# Recognizing a Panacea domain with a helical minibinder

A binder at this site had to meet several kinds of chemistry at once: charged side chains that are costly to strip of water, small alanines on a helix, and loops bearing tyrosine and proline rings. The target was an antitoxin SocA-like Panacea domain-containing protein from Geobacteraceae, and the binder was a 71-residue miniprotein that approached it with two helices. All structures and binding changes described here were computed, not observed in experiments.

Target sequence: MERLQRAAVILSLAEKLWEKGSWCGETHIQKAAYILKEMLEVPLESEFVLYKHGPYSFDLTDDLARFKADGILQEEVMPYPYGPRIRPGKLAEQIRSKFPKTTAKYLPIVQFVADNLGDSKVTVLERLATALYVTREGVAAADVRARARRLNELKPHVPLDEAQEAVERVDRMIGESRRLKAA

Starting binder: NDYEEKIDRIYQLIKSNLQQIYFNLEYVIRNGDFDDDQAYYILHRIRDIFRLLRLLREARREQRESERRRQ

Backbone model:
């Protein structure tokens, strides 16, 4: 997927997150994009690593900076302790009009992710994304409790019960997503 | 012109990152509390400034190339 096609997908993601009441900051976009790529196989080409607050892509951060510079996205600065919010920029419609097929192809998938994430706080998103990470890792992938224990090992501040809940939520989302692939 | 608008956007983004660092440090001074999450946040703002400085250099090079083509 070319950079401007990725811009069209990320633009749609930001719009749908806003519609669901998300803060739609960088962390929200990072975790949502991780789900798009690793759960739903959207070819964003961003490489994610486990970082301080769960899966994180430096490639995506580079893309976001470029999309903001290009006017496709813009950020709204907020007072401390809030991070900036990201929304469509002045040139968003130009990108959408150049990539209508990309936009139409991925809109249902973007909507599914936005519907499931809603207005979730960054701590909820961190747990969910890390749960997907341990699920993709393949260590005891079928066993909810083993994945929850692995999540707690990687992120000791996440209690085991919260880790298990996040893993179960990932499993539910994967199950629900099958209707998108059958369509 | 498109290049001037892009250069302006990059400048405002750099300024925004500096403002965010300033507000975080002002909060620490006022309340006397600095933790790993604040350090992480500030580090990310600084990394973003370096990205934006690279994009700024790129945009100015493109602007100069565009001006040469008109001559």
């Amino acid at each position: 997927m070319e950079r401007l096609q990725r811009a069209a997908v990320i633009l749609s993601l930001a719009e749908k997150l806003w519609e669901k009441g998300s803060w739609c900051g960088e962390t929200h976009i990072q975790k949502a994009a991780y789900i798009l790529k690793e759960m739903l196989e959207v070819p964003l080409e961003s490489e994610f690593v486990l970082y301080k607050h769960g899966p994180y892509s430096f490639d995506l951060t580079d893309d976001l900076a470029r999309f903001k510079a290009d006017g496709i996205l813009q950020e709204e600065v907020m007072p401390y302790p809030y991070g900036p919010r990201i929304r469509p920029g002045k040139l968003a419609e130009q990108i959408r009009s150049k990539f209508p097929k990309t936009t139409a192809k991925y809109l249902p998938i973007v909507q599914f992710v936005a519907d499931n994430l809603g207005d979730s706080k960054v701590t909820v998103l961190e747990r969910l994304a890390t749960a997907l990470y341990v699920t993709r890792e393949g260590v005891a992938a079928a066993d909810v409790r083993a994945r929850a224990r692995r999540l707690n090992e990687l992120k000791p501040h996440v209690p085991l019960d919260e880790a298990q809940e996040a893993v179960e939520r990932v499993d539910r989302m994967i199950g629900e997503s099958r209707r998108l692939k059958a369509a | 012109n498109d290049y001037e608008e892009k250069i302006d956007r990059i400048y405002q983004l750099i300024k925004s990152n500096l403002q965010q660092i300033y507000f975080n440090l002002e909060y620490v001074i006022r309340n006397g509390d600095f933790d790993d999450d604040q350090a992480y946040y500030i580090l990310h703002r600084i990394r973003d400034i370096f990205r934006l400085l690279r994009l700024l250099r790129e945009a100015r090079r493109e602007q100069r190339e565009s001006e040469r083509r008109r001559q």

Each step altered the binder and was compared with the baseline, the best design up to that point.

## Step 1: R to S at position 9, Y to F at position 41

These substitutions greatly reduced predicted binding. In the binder's first helix, R9 had hydrogen-bonded to the backbone of target A69 and D70 and lain against A69 and G71. The much shorter serine only grazed target K68 and A69. Binder position 41 was marginal with either ring, so the lost backbone bonds were the likelier cause.

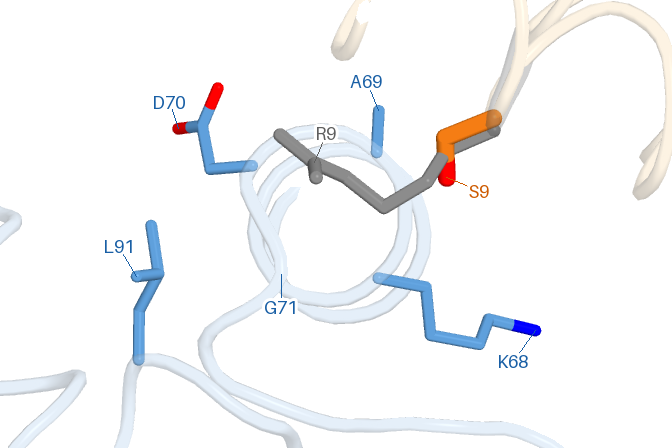
R to S at position 9 near target K68, A69, D70 and G71, with the old side chain gray, the new one orange and target residues blue. These views use one predicted model apiece and draw its polar contacts as dashes; the text goes by what most predictions agree on, which may be fewer bonds.

## Step 2: R to K at position 9, Y to F at position 40

When evaluated, this pair hurt predicted binding severely. Lysine kept the charge of binder R9 but lacked its branched array of hydrogen-bond donors. Phenylalanine removed the hydroxyl from binder Y40, which had rested on target Y51, K52 and H53. No reliable complex emerged, leaving the two effects unresolved.

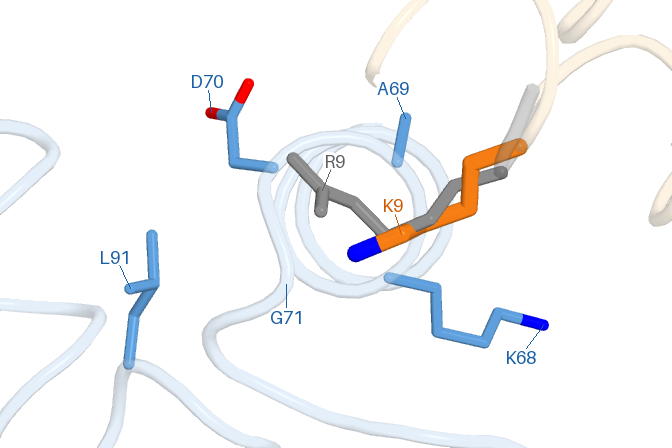
R to K at position 9, with target K68, A69, D70 and G71.

## Step 3: L to A at position 13, N to H at position 24

Put simply, this variant was expected to hold the target far less tightly. Binder L13 had packed against target K68 and E75, and binder N24 against target Y80. Alanine may have left too little nonpolar surface, but the variant's placement was too uncertain to test that idea.

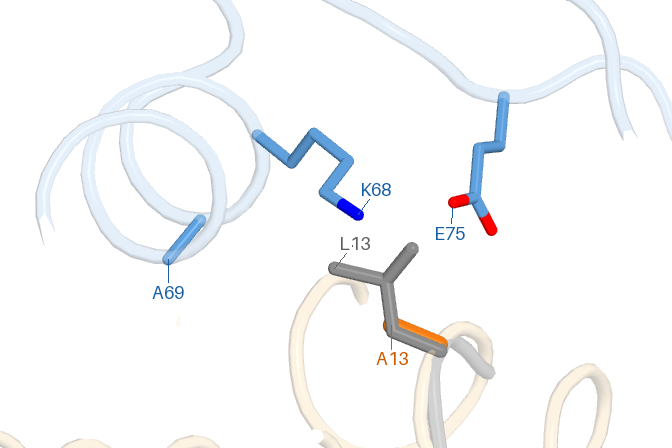
L to A at position 13, with target K68, A69 and E75.

## Step 4: S to N at position 16, L to I at position 55

Following these substitutions, the target was predicted to be bound better. Binder S16 had scarcely reached target E75 and V77, whereas the longer asparagine hydrogen-bonded to E75 and packed against V77. On the second helix, binder I55 met target A65 and R66 just as leucine had. The new amide was a plausible source of the gain, although it was not tested alone. Both substitutions entered the baseline.

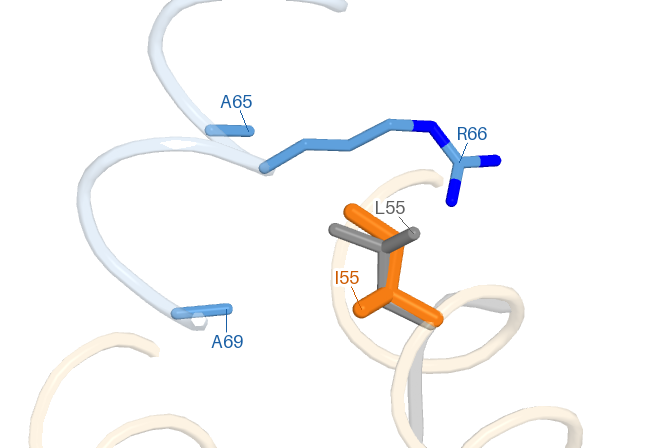
L to I at position 55, with target A65, R66 and A69.

## Step 5: N to H at position 1, I to Y at position 10

The modelled effect was a large loss of binding. Binder position 1 made no lasting contact in either form, and Y10 sat on target A69 as isoleucine had. Binder H44 gained a hydrogen bond to target E26, but binder R9 lost its bond to the target D70 backbone, and binder R51 and I55 left target A65. The bulky ring may have displaced its neighbours. Both substitutions were discarded.

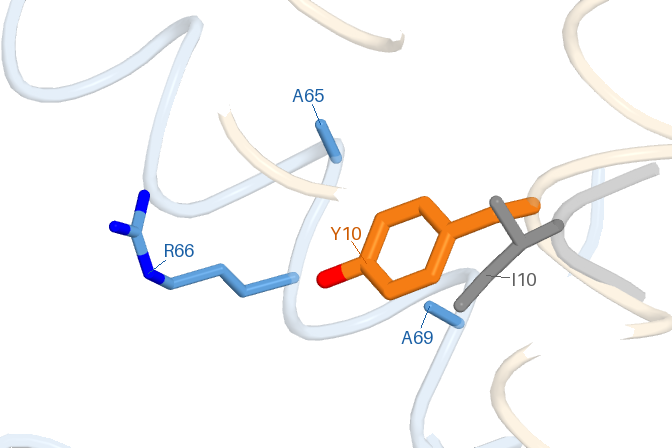
I to Y at position 10, with target A65, R66 and A69.

## Step 6: L to V at position 13, R to L at position 45

This combination hurt computed binding. The shorter binder V13 retained target K68 but no longer reached E75, and binder L45 could not replace arginine's salt bridge to target E26. Binder H44 bonded to that glutamate while leaving target Y56, and binder R9 again lost the target D70 backbone. Either substitution could have contributed.

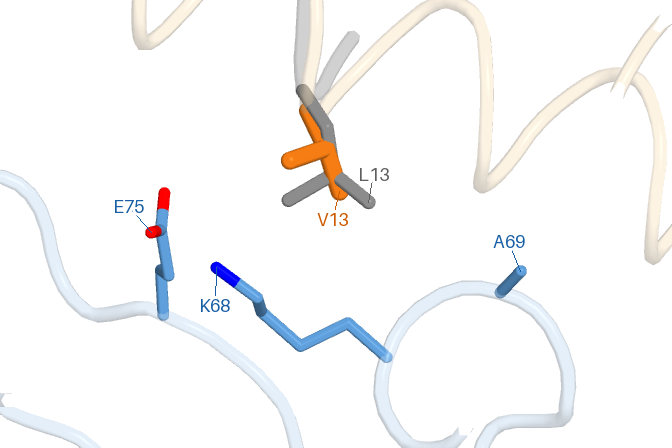
L to V at position 13, with target K68, A69 and E75.

## Step 7: R to Y at position 47, R to N at position 51

In short, the binder was predicted to hold on about as before. Binder Y47 traded arginine's hydrogen bond to target Y51 for packing on target F58 and T61 and a hydrogen bond to D62. Binder N51 replaced the salt bridge to target D62 with a hydrogen bond and gave up packing on T61 and A65. Gains and losses apparently balanced, and the baseline kept both arginines.

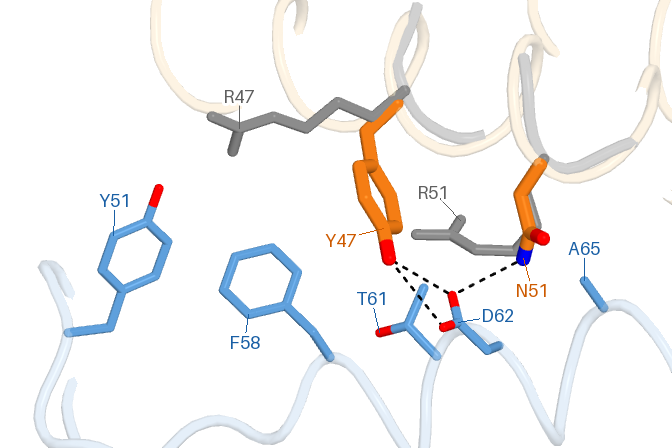
R to Y at position 47 and R to N at position 51, with target Y51, F58, T61, D62 and A65.

## Step 8: F to L at position 23, Y to G at position 27

After these substitutions, modelled binding roughly matched the baseline. Binder position 23 only brushed target Y80 with either residue, while glycine removed most of the packing that binder Y27 had made there. That ring contact therefore seemed to contribute little. Neither change was retained.

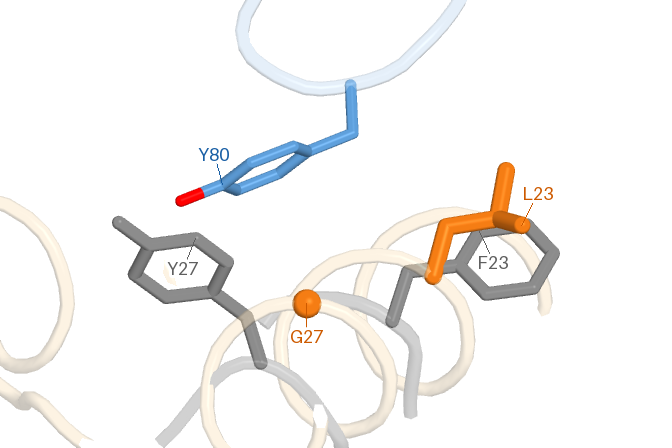
F to L at position 23 and Y to G at position 27, with target Y80.

## Step 9: L to N at position 13, E to D at position 58

This variant sharply reduced predicted binding. The polar binder N13 made only glancing contact with target K68 and A69, and nearby binder N16 lost its bond to target E75. Binder D58, a methylene shorter than glutamate, no longer formed the salt bridge to target R66. Reach appeared to matter even where charge was conserved, though the two losses could not be separated.

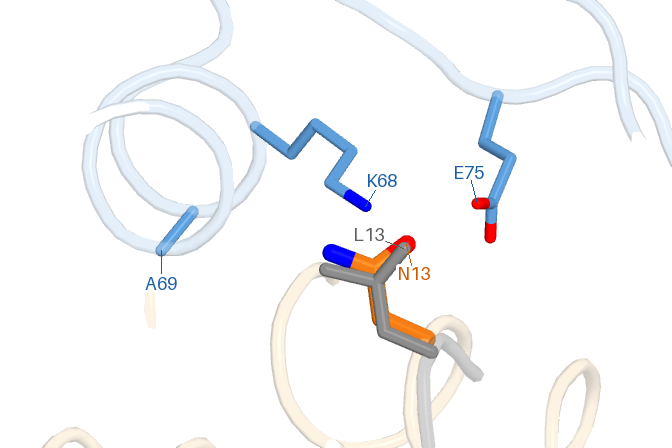
L to N at position 13, with target K68, A69 and E75.

## Step 10: R to W at position 9, Y to E at position 40

Evaluation of this pair predicted serious harm to binding. Binder W9 lay against target K90 without arginine's backbone bonds. Binder E40 hydrogen-bonded to target Y51 but lost the ring's packing across that loop. New contacts, including a salt bridge from binder E5 to target K90, evidently did not compensate.

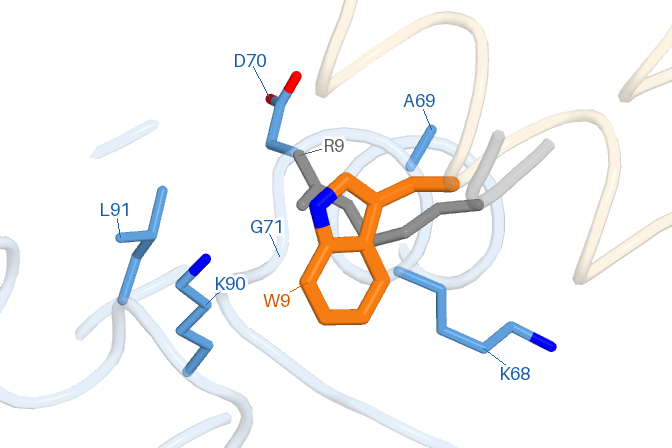
R to W at position 9, with target A69, D70, G71 and K90.

## Step 11: R to K at position 9, D to S at position 37

In plain terms, the expected grip became much weaker. Binder K9 packed on target A69 without bonding to the backbone, suggesting that positive charge alone was insufficient. Binder S37 also gave up the salt bridge that aspartate made to target K52 in the baseline, and the bridge from binder R45 to target E26 disappeared.

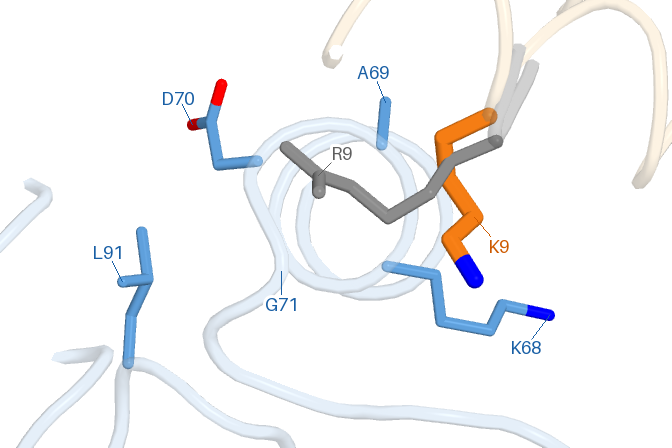
R to K at position 9, with target K68, A69, D70 and G71.

## Step 12: R to L at position 9, I to Q at position 55

With these substitutions, the target was predicted to be bound far worse. Leucine's side chain offered no donors to replace those of binder R9, and glutamine put a polar group where binder I55 had covered target A65 and R66. Both were plausible costs, but no dependable bound structure was obtained.

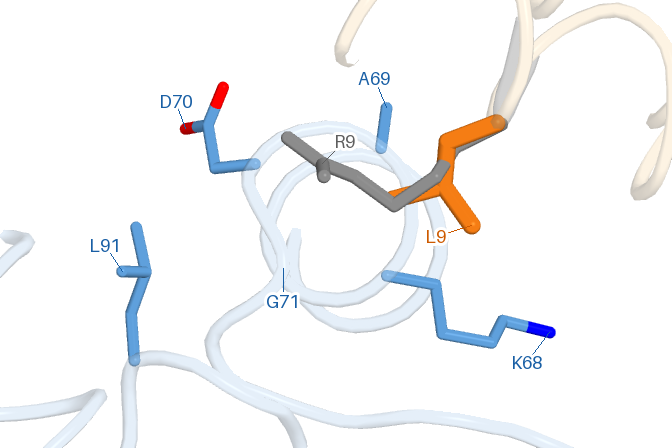
R to L at position 9, with target K68, A69, D70 and G71.

## Step 13: N to F at position 1, Y to L at position 27

This variant did essentially nothing to computed binding. Binder F1 just brushed target D70, and binder L27 packed on target Y80 in place of tyrosine, again suggesting that a ring was optional there. Binder Q20 slipped off target P84 at no evident net cost. The baseline stood.

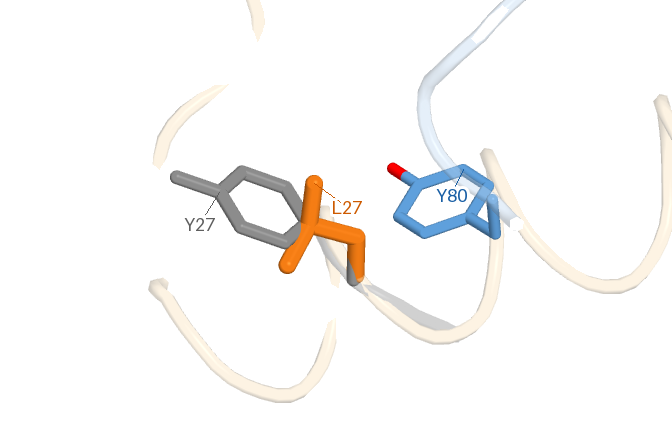
Y to L at position 27, with target Y80.

## Step 14: R to W at position 9, Y to F at position 27

On evaluation, predicted binding fell steeply. Binder W9 packed on target A69 and bonded to the backbone of K68 instead of A69 and D70. Binder N16 lost its bond to target E75, while binder D48 paired with target K68 but approached the like-charged E75. Because binder F27 still met target Y80, at an apparently tolerant position, losing arginine was the more probable cause.

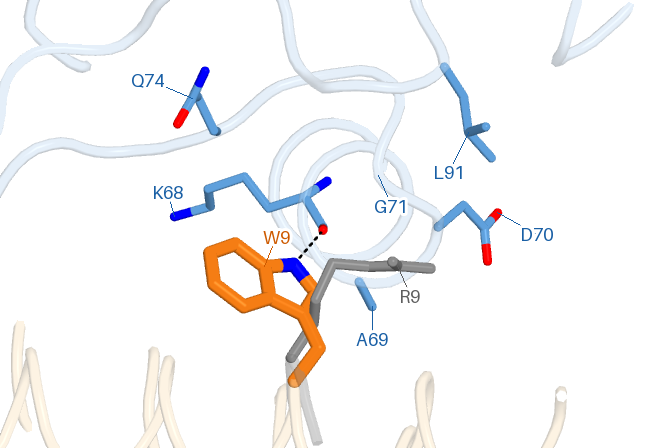
R to W at position 9, with target K68, A69, D70 and G71.

## Step 15: R to Q at position 51, L to Q at position 52

Simply stated, this binder was expected to attach less tightly. Binder Q51 lost the salt bridge to target D62 and most of arginine's packing, and binder Q52 lost leucine's faint contact with target A65. Binder N16 also lost its bond to target E75. Unlike in step 7, no new bond to target D62 replaced the bridge, which may explain the difference.

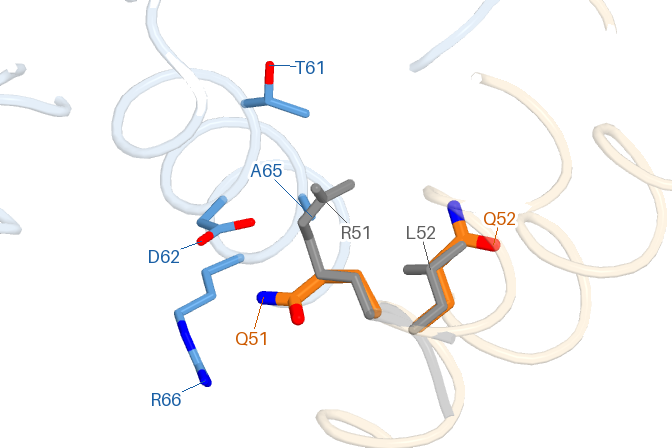
R to Q at position 51 and L to Q at position 52, with target T61, D62, A65 and R66.

## Step 16: Q to M at position 20, Y to H at position 27

Following this pair, the target was predicted to be bound better than by the baseline. Binder M20 packed on target P84 and binder H27 on target Y80, the same partners as before, so the contacts did not explain the gain. Nonpolar methionine may have suited the proline ring better than an amide, but neither substitution was isolated. Both were kept.

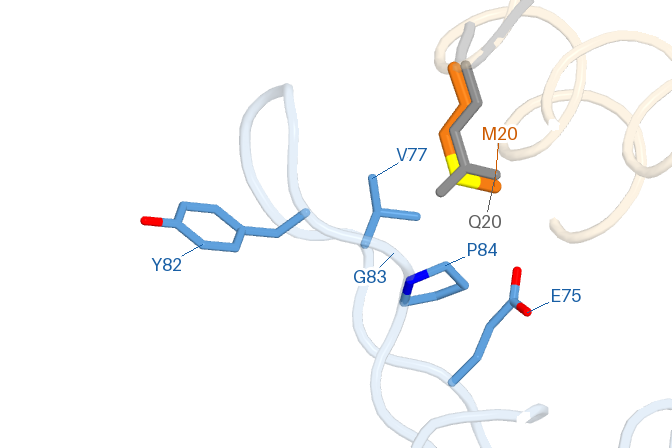
Q to M at position 20, with target V77, Y82, G83 and P84.

## The resulting design

The best design came from step 16. It differed from the start by S to N at position 16, Q to M at position 20, Y to H at position 27 and L to I at position 55. Its predicted binding was far better, and its interface was modelled with confidence.

Final binder: NDYEEKIDRIYQLIKNNLQMIYFNLEHVIRNGDFDDDQAYYILHRIRDIFRLLRILREARREQRESERRRQ

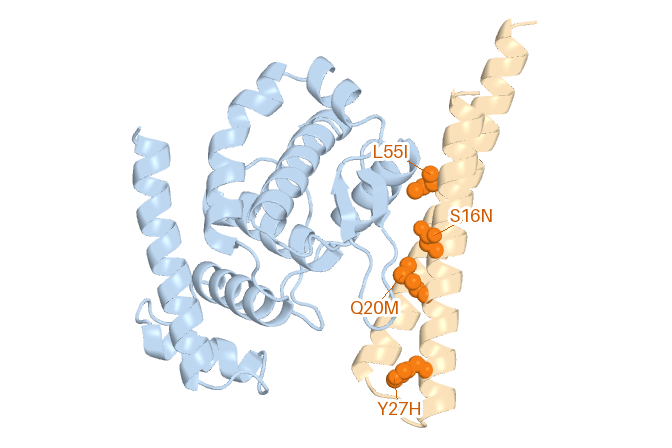
The final complex, with the target pale blue, the binder pale orange and side chains that differ from the start as orange spheres.

## What the predictions favor

On the first helix, the predictions favored arginine at binder position 9, donating hydrogen bonds to the backbone of target A69 and D70. Every variant replacing it fared far worse, although each carried a second substitution. Also favored were isoleucine at 10 against target A69, leucine at 13 across target K68 and E75, asparagine at 16 bonding to E75, and methionine at 20 on target P84. Binder position 27 ended as histidine but seemed permissive.

On the second helix, the preferred design placed binder Y40 against the target's Y51–H53 loop and binder I55 over target A65 and R66. Binder D37, R51 and E58 paired with the opposite charges of target K52, D62 and R66, respectively, although tyrosine at 47 with asparagine at 51 was a comparable alternative.

The predictions argued against a bulky ring at binder position 10, a smaller or polar residue at 13, and shortening or neutralizing a salt-bridge partner without supplying another contact.